The target was a bacterial NERD domain-containing protein.

Target sequence: MSELFKRDELKFKGRARQINSFLGLIRRRNITPTDIDGIIDYHGKAFIILEGKYGDAELPKGQKIALENLANAILESKRQVVVIIFRHHVHDINNDIIVSEQIVSDIYYKKKWETITAQKNVIEVIQMFENYCDMNNFKI

Starting nanobody (VHH), numbered sequentially like the target: QVQLVESGGGLVQVGGSLRLSCVVSGSIDSLGKNGWYRQAPGKRREMVADIAVFNLKDYAGSVKGRFTISRDNAKKTSYLQMNNVKPEDTGVYYCRLLDEGVYWGQGTQVTVSS

Co-folded model of the target and the binder:
């Protein structure tokens, strides 16, 4: 029983898959919710925002703008923040996606998008971000 | 406006080493995604090395393990260390900066002789 839940896994995978509609949450000026696949919070000092895409799927314009606005707001508070777009090819929707192993395709940092061709997975990019913060004296 | 000035090109013997520099000047906030491209006579310009956010580096397969890209953000300078050069490395080497637009230097000639 104690081994059924690990800190780095979703506790109730079936329940997470039940979130499939934002019906009733369309707001003024047709503003609709945008989801985020994960957030890593370094005790309020820095934030990593994770968003996954299947294959070559485009990042919808509305989601892209929302991620930019959120990251920019955090940046204005003098915190480090990065948005990491990763891509996966897990076709069977019943199969799990291990985020740490997926390849990073795009990064948003300090108000700039950069396409990443270096073939690095999510954990490698996270570690590089952490090292970058250390080297620039950003305590995280 | 932004200017890119390459230097360090020249004649180098096969198996030798050469270090290229690209000094960026003008109104930019930081040295963003930058890289090195090359063009041999009669061929199209190709990527050699690229350095992105968090020093994420990418290399063309033909130079991987022999060339190293680096940068010094305080000096706004990009470097390409070329080791164990081969005749196919001959060409004009261009610095590129991607920052709100695409900027190119005028190029520096590298000629590998036997």

All structures and binding effects described here were computed, not measured.

## Mutant 1

The predicted affinity of the Val53→Trp mutant sank far below that of the parent, the best design so far. In the parent, Val53 of CDR2 lay against target Ile107, Tyr109 and Glu114, and its backbone hydrogen-bonded to Glu114. The mutant could not be placed reliably, suggesting that an indole was too bulky for this strand surface.

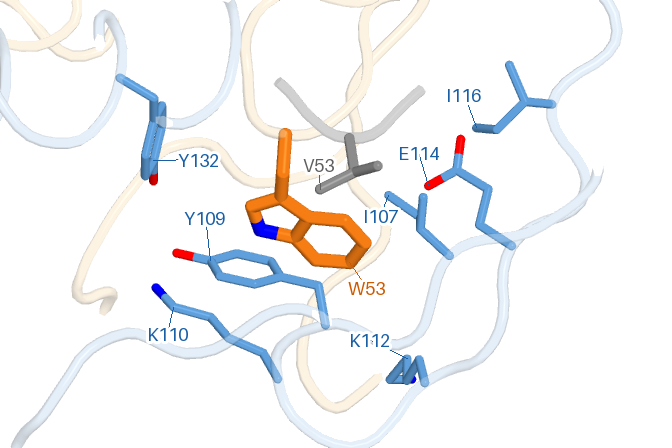
Val53→Trp near target Ile107, Tyr109 and Glu114, with the old side chain gray, the new one orange and target residues blue. Here and below, any dashes link polar atoms that lie close in one sampled model; a bond that most other predictions lack is treated as absent in the text.

## Mutant 2

With Ser30→Asn + Asp99→Glu, predicted binding stayed about level, and the parent was kept. Glu99 in CDR3 preserved the salt bridge to target Lys112, which apparently tolerated a longer acid. In CDR1, Ser30 had grazed that lysine, whereas Asn30 made no lasting contact, and binder Lys33 stopped resting against target Glu114.

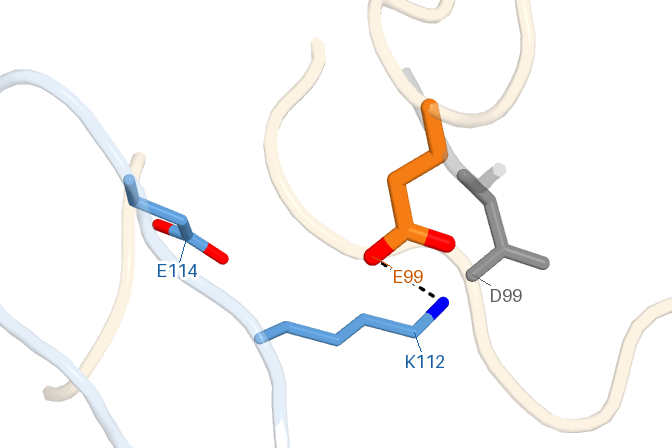
Asp99→Glu with target Lys112 and Glu114.

## Mutant 3

The computed effect of Val53→Tyr + Asp99→Trp on target engagement was a large reduction. No dependable complex emerged. A large ring again replaced the compact valine, and the charge that had paired with target Lys112 was removed; either change could have been responsible.

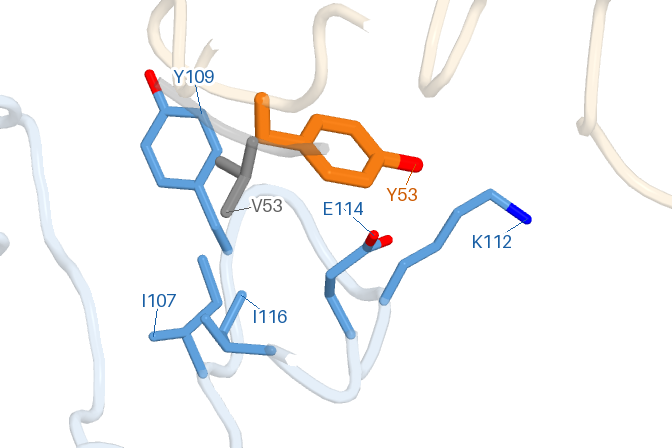
Val53→Tyr with target Ile107, Tyr109 and Glu114.

## Mutant 4

The Ser30→Thr mutant was predicted to bind about as well as the parent and was not retained. Both side chains only brushed target Lys112, so the added methyl group seemed to have little to gain or disturb.

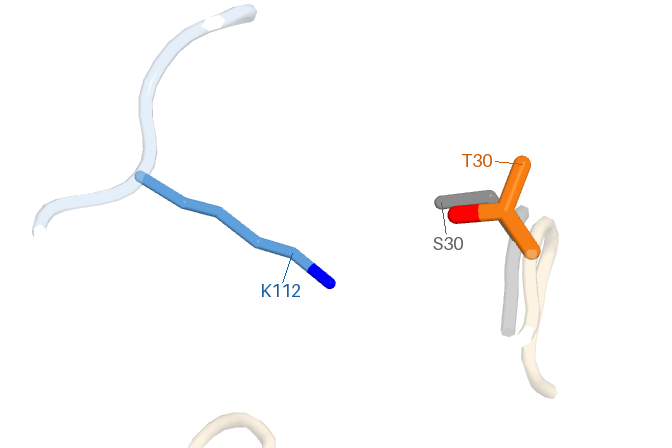
Ser30→Thr with target Lys112.

## Mutant 5

With Phe54→Tyr, predicted binding fell steeply. Phe54 of CDR2 had nestled among target Val82, Ile107 and Tyr109 on the strands and Met128, Phe129 and Tyr132 on a helix. The mutant's placement was uncertain. The added hydroxyl may have crowded this largely nonpolar pocket or been buried without a partner.

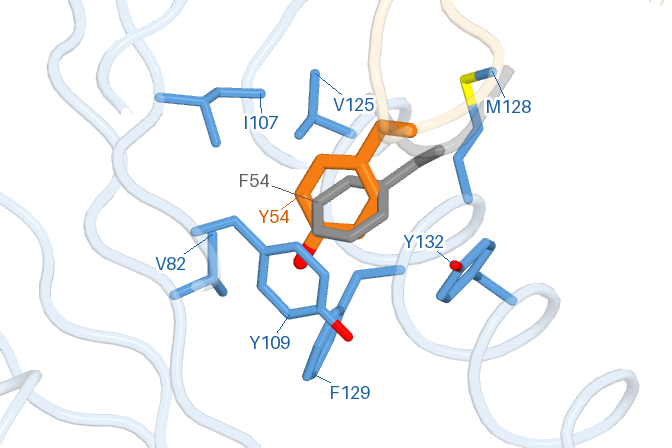
Phe54→Tyr, overlaid on the parent's pose, among target Val82, Ile107, Tyr109, Met128, Phe129 and Tyr132.

## Mutant 6

Phe54→Leu + Asp58→Thr greatly reduced modelled engagement and left no trustworthy pose. The pair removed the ring from the pocket and altered a CDR2 residue that had hydrogen-bonded to target Thr117 and touched Ala118 in the same loop. This mutant alone could not separate the two effects.

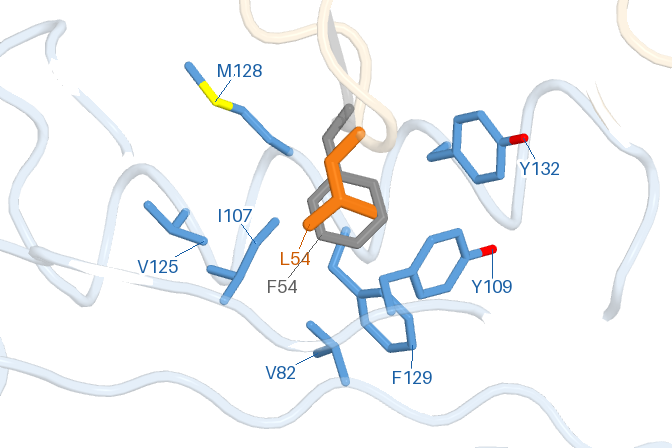
Phe54→Leu among target Val82, Tyr109, Met128, Phe129 and Tyr132.

## Mutant 7

The expected affinity of Val53→Ala + Asn55→Asp dropped below the parent's, and its binding mode was unresolved. Alanine offered less surface to target Ile107 and Tyr109, while aspartate introduced a charge where Asn55 had skimmed target Met128. Position 53 might have required valine's size rather than merely a small residue, although the second replacement clouded that inference.

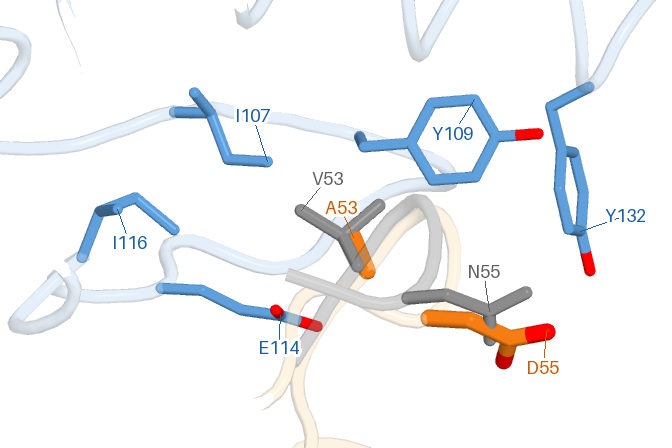
Val53→Ala + Asn55→Asp near target Ile107, Tyr109, Glu114 and Tyr132.

## Mutant 8

With Ala52→Tyr + Phe54→Trp, predicted binding went down, and the model found no convincing arrangement. Ala52 had made only marginal contact with target Glu114 and Ile116. Enlarging it together with the pocket residue plausibly prevented CDR2 from seating.

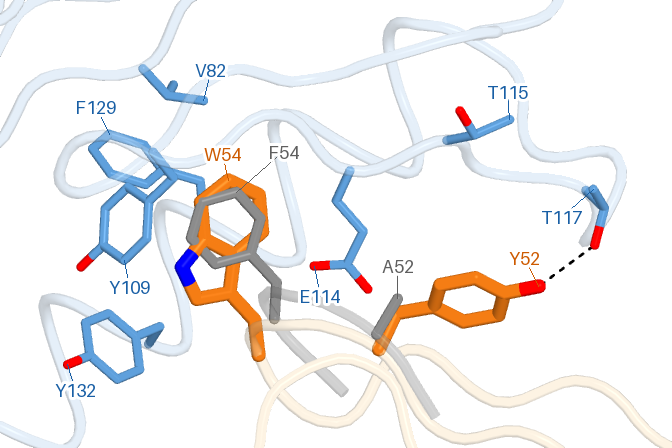
Ala52→Tyr + Phe54→Trp near target Val82, Tyr109, Glu114, Phe129 and Tyr132.

## Mutant 9

The predicted effect of Val53→Lys + Asp99→Gln was a severe loss of engagement, with no reliable pose. Lysine brought a long, charged chain to the site valine had filled beside target Ile107 and Tyr109, and neutral glutamine could not form the salt bridge to target Lys112. Their separate costs remained unknown.

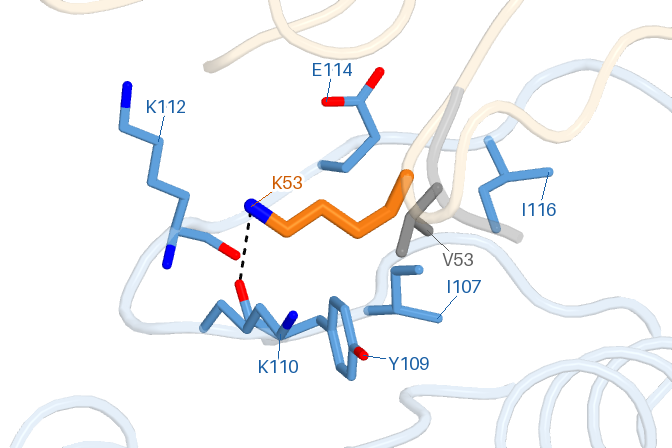
Val53→Lys near target Ile107, Tyr109, Lys112 and Glu114.

## Mutant 10

The Leu56→Ala + Asp58→Tyr mutant had a lower predicted affinity than the parent and could not be positioned with confidence. Leu56 of CDR2 had leaned on target Ile116, Lys120 and Met128. Shortening it probably sacrificed hydrophobic contact, and tyrosine may have been too large beside target Thr117 and Ala118.

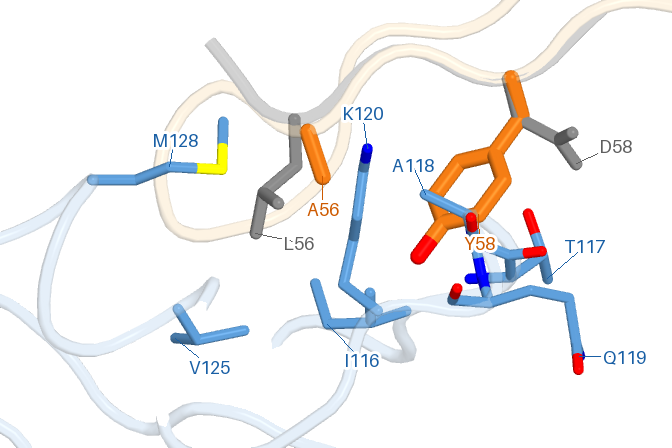
Leu56→Ala + Asp58→Tyr, overlaid on the parent's pose, near target Ile116, Thr117, Ala118, Lys120 and Met128.

## Mutant 11

With Phe54→Leu alone, computed binding dropped sharply, and the pose was again uncertain. This replacement was therefore sufficient for a loss like that of mutant 6. Hydrophobicity alone did not seem to satisfy the pocket, which apparently favored a flat phenyl ring among target Tyr109, Phe129 and Tyr132.

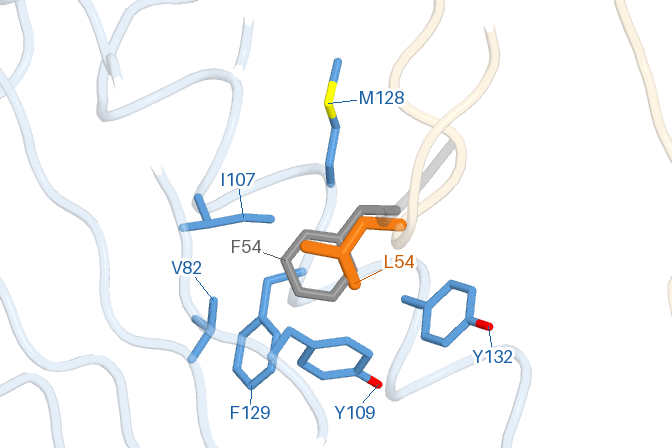
Phe54→Leu among target Val82, Ile107, Tyr109, Met128, Phe129 and Tyr132.

## Mutant 12

Leu56→Ile + Val102→Asp improved predicted engagement, and this mutant became the parent. Ile56 kept the contacts with target Ile116 and Met128 but exchanged Lys120 for Val125, a more hydrophobic neighbor that may have suited it better. Position 102 in CDR3 had no persistent target contact before or after. Elsewhere, binder Asp50 gained a hydrogen bond to target Thr117, and binder Asp99 settled against target Lys112. Neither replacement could be credited alone.

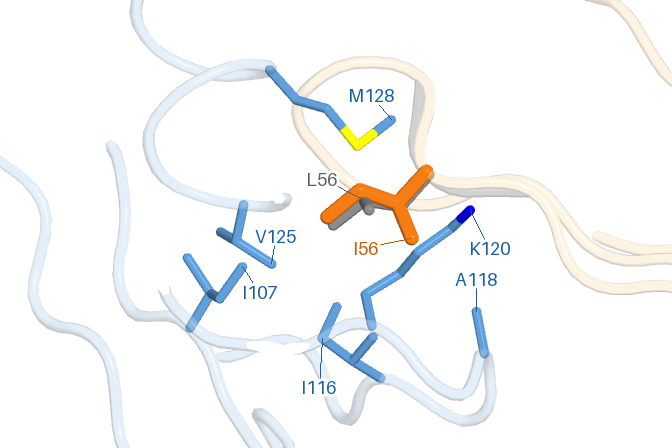
Leu56→Ile with target Ile116, Lys120, Val125 and Met128.

## Mutant 13

The predicted affinity of Ile28→Leu + Asn34→Met rose above the parent's, and both replacements were carried forward. Neither CDR1 position touched the target consistently in either design, so direct contacts did not explain the gain. The backbone of binder Ser30 did acquire a hydrogen bond to target Lys112, possibly through a change in loop shape.

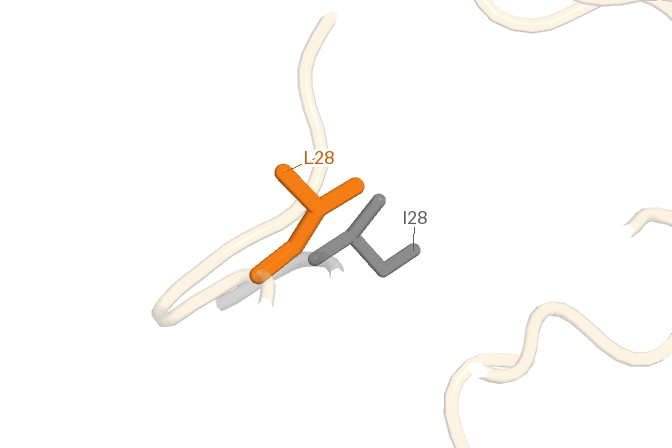
Ile28→Leu, with no target residue near enough to be drawn.

## Mutant 14

With Asp58→Ala, predicted binding went up, making this the new parent. Alanine gave up the hydrogen bond to target Thr117 but stayed against Thr117 and Ala118, while binder Lys33 formed a new hydrogen bond to Thr117. A small, neutral side chain may have avoided the cost of partly burying a carboxylate and left the threonine accessible to another partner.

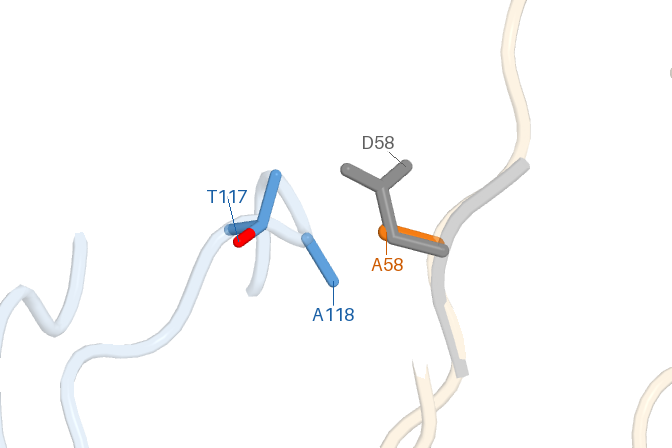
Asp58→Ala with target Thr117 and Ala118.

## Mutant 15

The computed effect of Ile56→Leu + Ala58→Asp, which restored the starting residues at both positions, was a large reduction, and the parent was kept. Leu56 additionally reached target Ala118 and Lys120, Asp58 recovered its hydrogen bond to target Thr117, and binder Phe54 regained a contact with target Ile107 that the parent lacked. Binder Lys33, however, lost its bond to Thr117. The result agreed with the preference for alanine at position 58 and showed that a broader set of contacts need not score better.

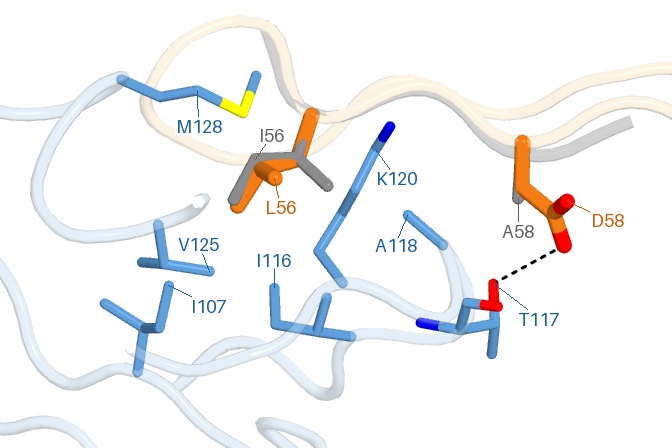
Ile56→Leu + Ala58→Asp near target Ile116, Thr117, Ala118, Lys120, Val125 and Met128.

## Mutant 16

The Leu31→Asn + Phe54→Met mutant was predicted to bind far more weakly than the parent. Position 31 in CDR1 remained at the fringe of target Lys112 and Glu114. Met54 retained target Phe129 and Tyr132 but lost Val82, Tyr109 and Met128. Binder Ser30 also lost its backbone bond to Lys112, Lys33 its packing against Glu114, and Ile56 its contact with Val125. Incomplete filling of the pocket was a likely cause, although the replacements were not tested separately.

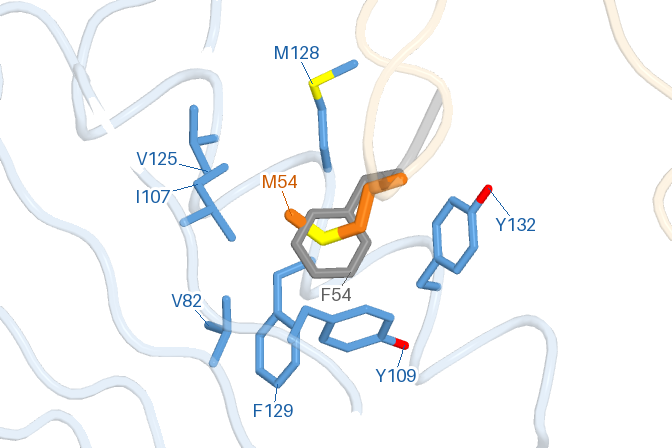
Phe54→Met among target Val82, Tyr109, Met128, Phe129 and Tyr132.

## Final design

The best design was mutant 14, carrying Ile28→Leu + Asn34→Met + Leu56→Ile + Asp58→Ala + Val102→Asp. Its interface was modelled with confidence, and its predicted binding was far better than that of the starting nanobody.

Final sequence: QVQLVESGGGLVQVGGSLRLSCVVSGSLDSLGKMGWYRQAPGKRREMVADIAVFNIKAYAGSVKGRFTISRDNAKKTSYLQMNNVKPEDTGVYYCRLLDEGDYWGQGTQVTVSS

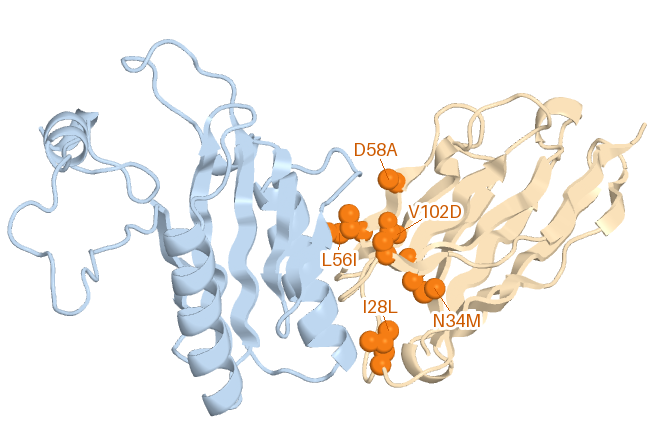
The final complex, with the target pale blue, the binder pale orange and side chains that differ from the start as orange spheres.

The predictions favored a closely fitted hydrophobic center in CDR2. Phe54 occupied the pocket formed by target Val82, Tyr109, Met128, Phe129 and Tyr132, and every mutant that replaced it fared worse. Compact Val53 covered target Ile107 and Tyr109, with its backbone bonded to Glu114. A branched aliphatic residue at position 56, isoleucine in the best design, met target Ile116, Val125 and Met128.

Around this center, the predictions favored small, neutral Ala58 against target Thr117 and Ala118, with binder Lys33 and Asp50 supplying hydrogen bonds to Thr117. Lys33 also bonded to the backbone of target Thr115 and lay against Glu114. Target Lys112 was met by hydrogen bonds from Ser30 and by an acid at position 99, where glutamate also appeared acceptable.

The changes to avoid, by these predictions, were tyrosine or leucine at position 54, tryptophan at 53 and a return to aspartate at 58. Other replacements at 53 and 54, truncation at 56 and loss of the charge at 99 also appeared unfavorable, but were seen only in combination.